# Fitting a nanobody to a Nocardia anti-sigma factor antagonist

The starting design was a nanobody lying across the helices of an anti-sigma factor antagonist from Nocardia, with CDR3 reaching a neighbouring strand. All structures and binding effects here were predicted, not measured.

Target: MGYEGHSGCTADVIAVGGFVVVAAAGEVDSHTAPRLDAAVQQAVTRQPEQLIVDLSAVEFFDSSGMNVLVRALRQAGRVLVVAARPVRRVVEVTGLSTVFTLFDDIDAAVADAATHTNG

Starting nanobody: QVQLQESGGGLVQAGGSLRLSCAASGRTSSINAMGWFRQAPGKEREFVATVLLIGDLIVYADFVKGRFTLSRDNAKNMVYLQMNSLKPEDTAVYYCGAFRFSSRHSNDPVEFYWGQGTQVTVSS

Numbering is sequential along each chain and follows no antibody scheme. In CDR2, Leu52, Leu57 and Val59 covered a hydrophobic patch formed by target Met66, Val70, Leu96 and Val99. In CDR3, Phe101 sat among target Asp62, Ser63, Met66, Val90 and Thr94, while Arg104 and Asp108 made salt bridges with target Glu27 and Arg89, respectively.

## Step 1. Leucine 57 to tryptophan

Carrying tryptophan 57, the binder formed a predicted interaction that roughly matched the starting design's. Leucine had rested on target Val70, and the larger ring also reached Asn67 and Arg74. The extra reach brought no clear benefit, so leucine stayed.

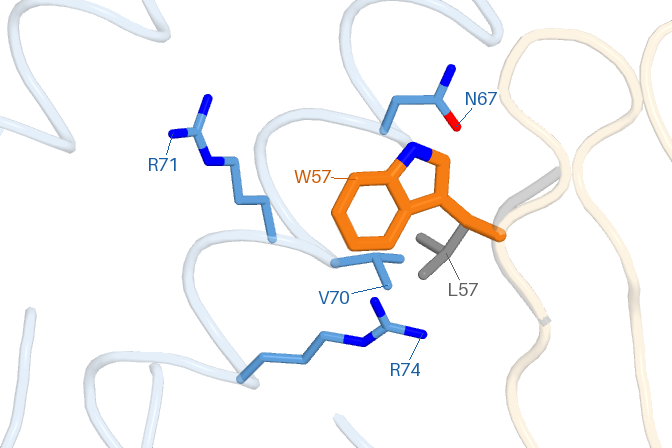
Leucine 57 (gray) to tryptophan (orange) near target Asn67, Val70 and Arg74 (blue), with the old binder laid onto the new pose. Dashes in these pictures mark polar contacts in a single prediction; the text counts only contacts that most of the models share.

## Step 2. Valine 110 to tyrosine

With tyrosine 110 in place, modelled engagement of the target was about as good as before. Valine had touched target Arg89, Val90 and Val93; tyrosine met Phe60, Phe61, Pro86 and Val90 and hydrogen-bonded to the Phe61 backbone. The pose shifted, apparently trading one set of contacts for another. Valine stayed.

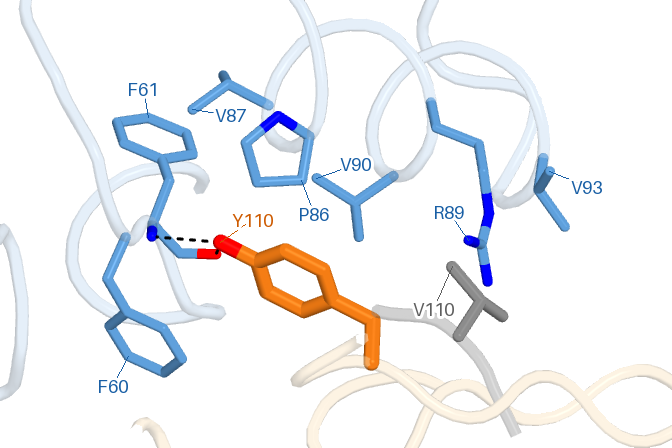
Valine 110 to tyrosine, with target Phe60, Phe61, Pro86 and Val90.

## Step 3. Valine 59 to histidine

Histidine at 59 gave a poorer predicted binder and was dropped. Valine had nestled against target Gly95, Leu96 and Val99, whereas histidine could not be placed reliably. A larger, polar ring probably suited this greasy patch badly.

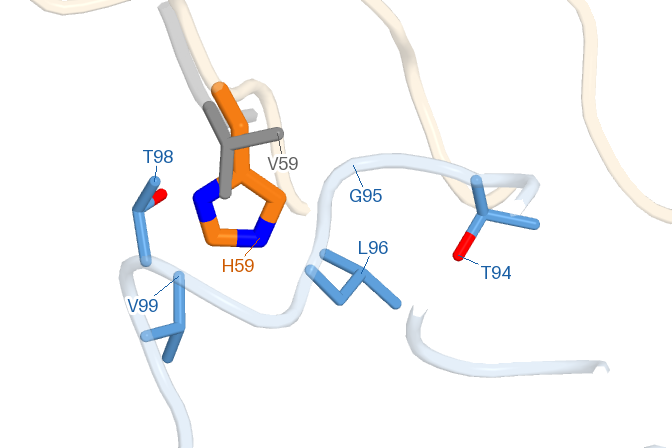
Valine 59 to histidine, with target Gly95, Leu96 and Val99.

## Step 4. Isoleucine 54 to aspartate

Carrying aspartate 54, the binder was predicted to bind more strongly and became the best design so far. Isoleucine had leaned on target Asn67; aspartate only grazed Ser63 and Asn67. A polar group may have suited these polar neighbours better, though binder framework residues Phe37 and Phe47 also gained contacts.

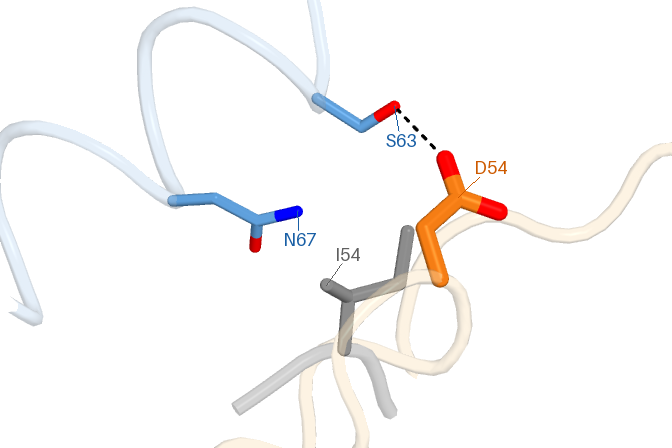
Isoleucine 54 to aspartate, with target Ser63 and Asn67.

## Step 5. Phenylalanine 99 to valine

With valine at binder position 99, predicted engagement was worse than for the best design so far. The ring had spanned target Val93 and Thr94, but valine reached only Val93, and binder Phe37 also lost Thr94. Covering that threonine probably mattered, and phenylalanine stayed.

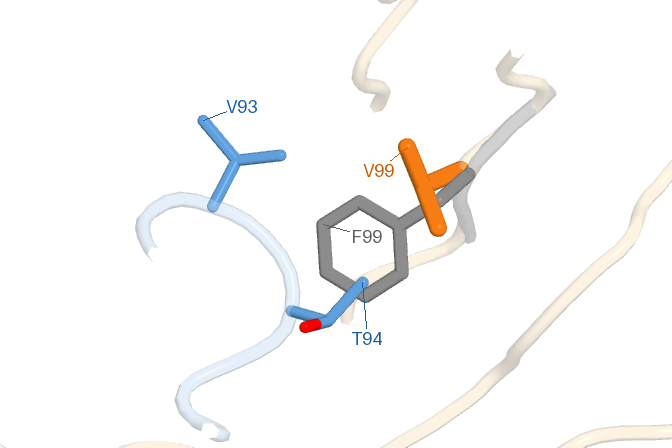
Phenylalanine 99 to valine, with target Val93 and Thr94.

## Step 6. Leucine 52 to threonine

Threonine at 52 made a far poorer predicted binder and was discarded. Leucine had lain across target Met66, Asn67 and Val70; threonine kept only Asn67. Both it and binder Asp54 hydrogen-bonded to that asparagine, which seemingly could not replace leucine's hydrophobic fit.

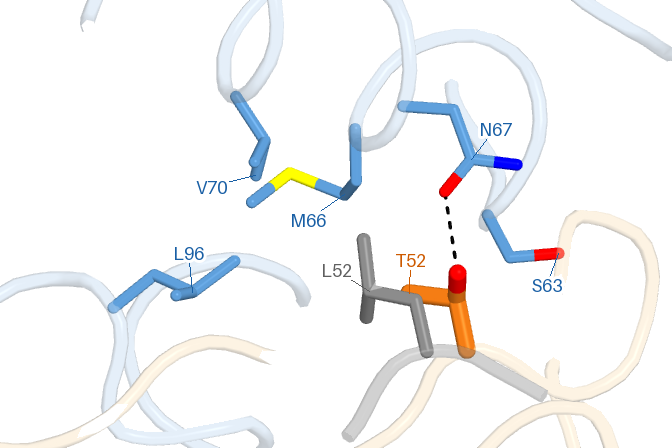
Leucine 52 to threonine, with target Met66, Asn67 and Val70.

## Step 7. Glycine 55 to isoleucine

Carrying isoleucine 55, the binder formed a much weaker computed interaction, so glycine stayed. Glycine had brushed target Asn67. Isoleucine found no lasting partner, and binder Leu52 lost target Val70. The loop may have needed a backbone shape that glycine adopts easily and a branched residue resists.

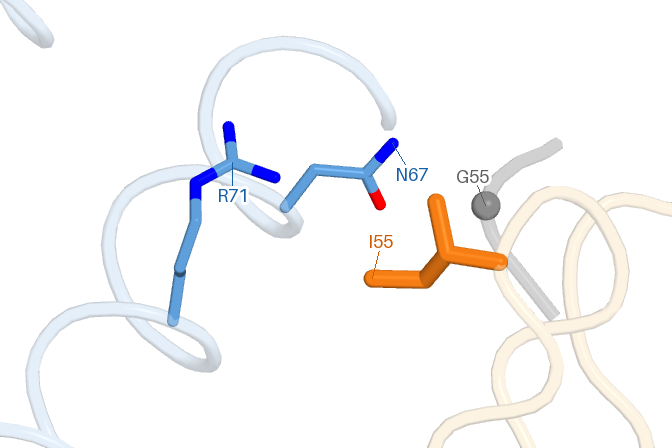
Glycine 55 to isoleucine, with target Asn67 and Arg71.

## Step 8. Leucine 52 to threonine and leucine 57 to valine

With threonine 52 and valine 57 in place, predicted engagement was far worse, and neither was kept. Valine preserved the contacts of Leu57 with target Asn67 and Val70. Threonine touched target Ser63 and hydrogen-bonded to Asn67, but gave up Met66 and Val70. Given step 6, threonine alone could have explained the drop.

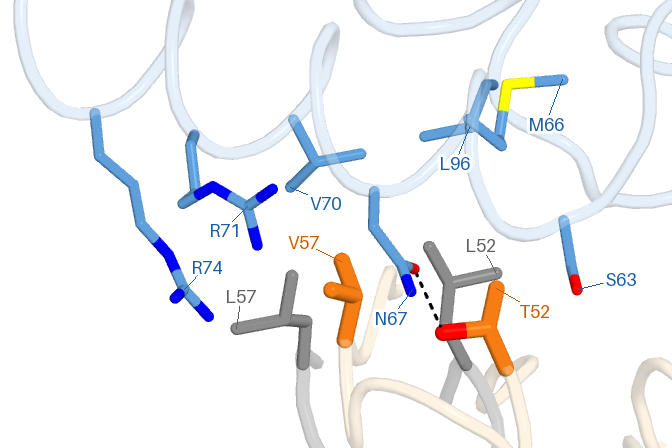
Leucine 52 to threonine and leucine 57 to valine, with target Ser63, Met66, Asn67 and Val70.

## Step 9. Leucine 52 to phenylalanine

Phenylalanine at 52 gave a much poorer binder in the model, and leucine remained. The ring kept target Met66 and Val70 and exchanged Asn67 for Leu96, while binder Arg104 lost a salt bridge to target Asp29. Shape seemed to count here as well as hydrophobicity.

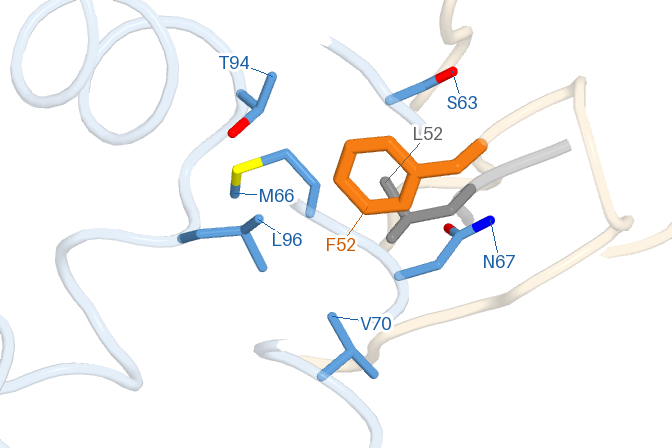
Leucine 52 to phenylalanine, with target Met66, Val70 and Leu96.

## Step 10. Valine 110 to proline and phenylalanine 112 to alanine

Carrying proline 110 and alanine 112, the binder formed a stronger predicted interaction, and both mutations went forward. Valine had contacted target Arg89 and Val93; proline lay against Arg89 and accepted a backbone hydrogen bond from it. Alanine nearly gave up the old ring's contact with target Val93. Proline may have steadied the loop, but this step could not separate the two effects.

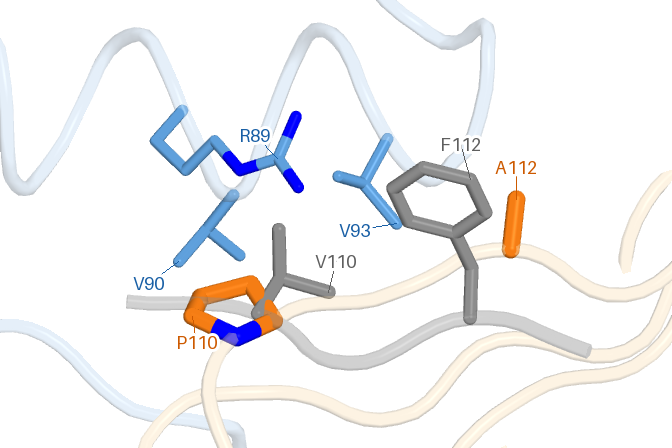
Valine 110 to proline and phenylalanine 112 to alanine, with target Arg89 and Val93.

## Step 11. Leucine 52 to valine

With valine 52 in place, modelled engagement fell below that of the best design so far. Valine only skimmed target Met66, Asn67 and Val70, where leucine had made full contact. It was presumably too short, and leucine stayed.

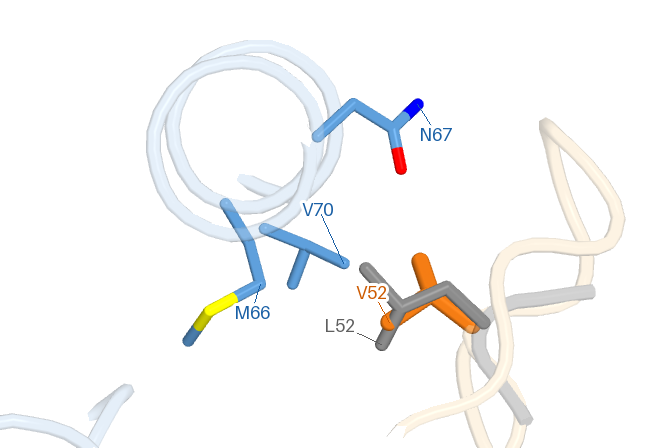
Leucine 52 to valine, with target Met66, Asn67 and Val70.

## Step 12. Serine 102 to valine

Valine at 102 gave a binder predicted to be on par with the best design so far. It kept serine's contact with target Phe60 and added Asp62, without evident gain, and was not adopted.

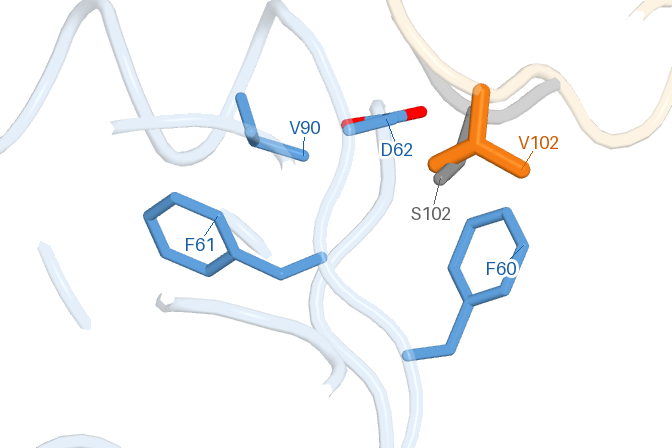
Serine 102 to valine, with target Phe60 and Asp62.

## Step 13. Phenylalanine 101 to leucine

Carrying leucine 101, the binder formed a stronger computed interaction and became the best design so far. Leucine lost the ring's contact with target Met66, kept Ser63, Val90 and Thr94, and added a main-chain hydrogen bond with Ser63. Binder Thr50 also bonded to the backbone of target Thr94. The smaller side chain perhaps let the loop settle closer.

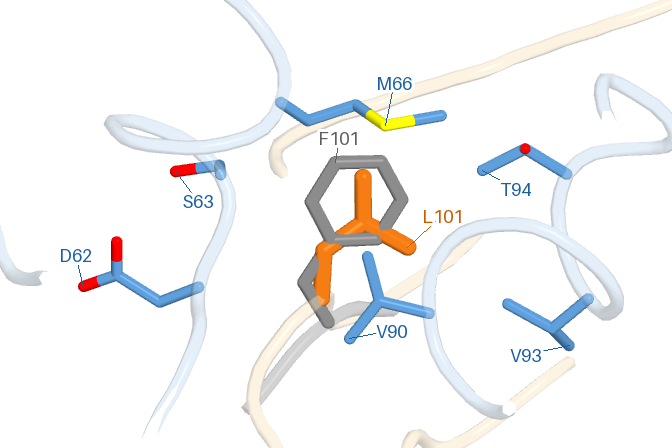
Phenylalanine 101 to leucine, with target Ser63, Met66, Val90 and Thr94.

## Step 14. Proline 110 to valine

With valine back at 110, predicted engagement was worse, so proline was retained. Both residues touched target Arg89 and Val93, so local contacts did not explain the difference. Elsewhere, binder Gly55, Ser102 and Ser103 lost contacts, consistent with proline helping to hold the bound shape.

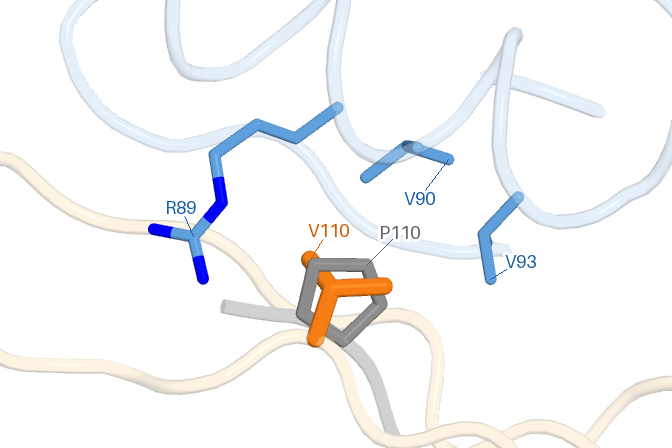
Proline 110 to valine, with target Arg89 and Val93.

## Step 15. Histidine 105 to threonine

Threonine at 105 left expected binding about level, and histidine stayed. Histidine's packing against target Glu59 and Pro86 gave way to another hydrogen bond to the Glu59 backbone. The main-chain bond with Glu59 survived and may have mattered more than either side chain.

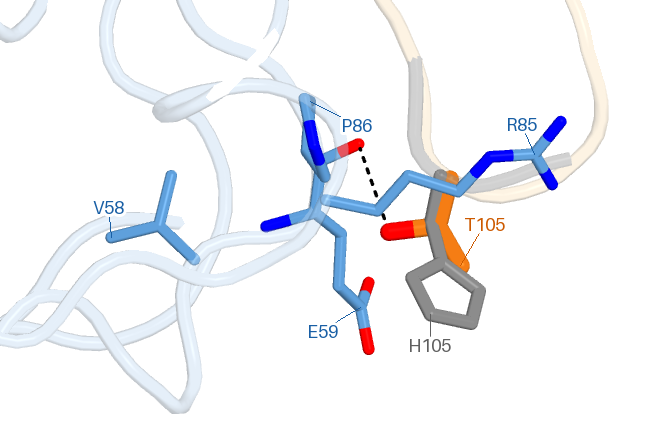
Histidine 105 to threonine, with target Glu59 and Pro86.

## Step 16. Serine 102 to leucine

Carrying leucine 102, the binder formed a far weaker predicted interaction, and serine stayed. Leucine added target Val90 to serine's Phe60 and Asp62, but binder Phe37, Phe47 and Thr50 lost contacts at target Thr94 and Gly95. Since valine had been tolerated, albeit beside binder Phe101, the longer chain may have levered the nanobody out of position.

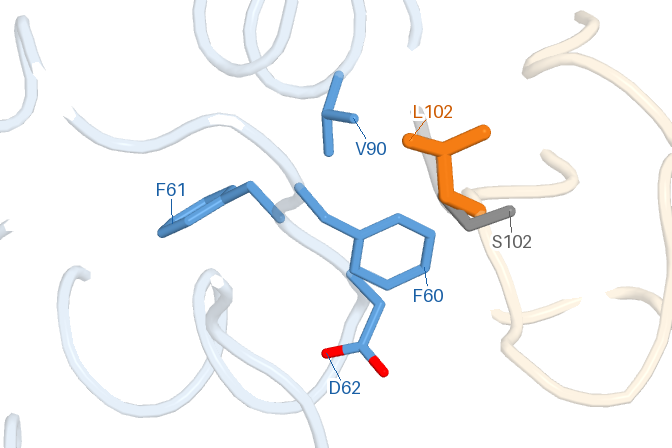
Serine 102 to leucine, with target Phe60, Asp62 and Val90.

## Step 17. Serine 103 to lysine

With lysine 103 in place, modelled engagement was worse, and the mutation was dropped. Serine had made a main-chain hydrogen bond with target Phe61 and tucked against Pro86 and Arg89; lysine merely brushed Phe60. Binder Leu101 and His105 lost their main-chain bonds too, suggesting that a long, positive side chain near target Arg89 had dislodged this stretch.

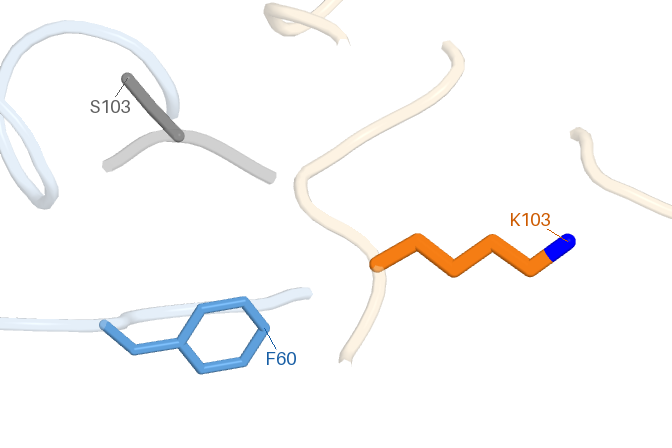
Serine 103 to lysine near target Phe60, with the old binder laid onto the new pose.

## The final design and what the target wants

The best design overall came from step 13 and was predicted to bind far better than the start, with a confidently modelled interface. It carried isoleucine 54 to aspartate, phenylalanine 101 to leucine, valine 110 to proline and phenylalanine 112 to alanine.

Final nanobody: QVQLQESGGGLVQAGGSLRLSCAASGRTSSINAMGWFRQAPGKEREFVATVLLDGDLIVYADFVKGRFTLSRDNAKNMVYLQMNSLKPEDTAVYYCGAFRLSSRHSNDPPEAYWGQGTQVTVSS

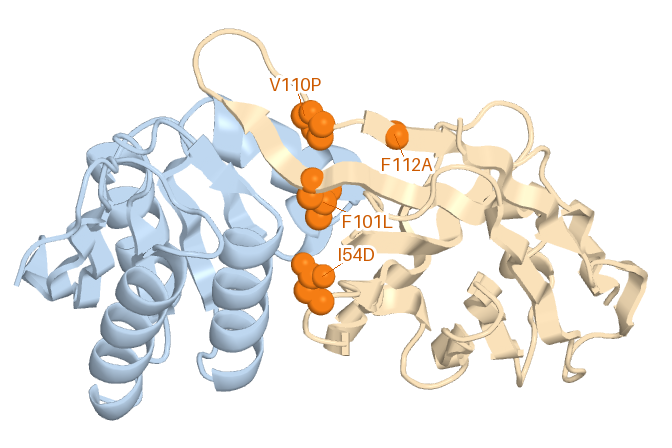
The final complex, with the target pale blue, the binder pale orange and the mutated side chains as orange spheres.

In CDR2, the predictions favored well-fitted aliphatic side chains over target Met66, Val70, Leu96 and Val99: specifically leucine at binder position 52 and valine at 59, with more latitude at 57. They also favored glycine at 55 and aspartate at 54, which hydrogen-bonded to target Ser63 in the final model.

In CDR3, they favored main-chain pairing with target Glu59, Phe61 and Ser63, supported by leucine at binder position 101 and small residues at 102 and 103. Binder Phe99 and Pro110 covered target Val93, and binder Arg104 kept its salt bridge to target Glu27.

The predictions argued against shorter or aromatic replacements at binder position 52, histidine at 59, a trimmed side chain at 99, and bulk at 55, 102 or 103. Extra side-chain contacts alone did not ensure better predicted binding; the favored residues appeared to be those that left both loops well seated.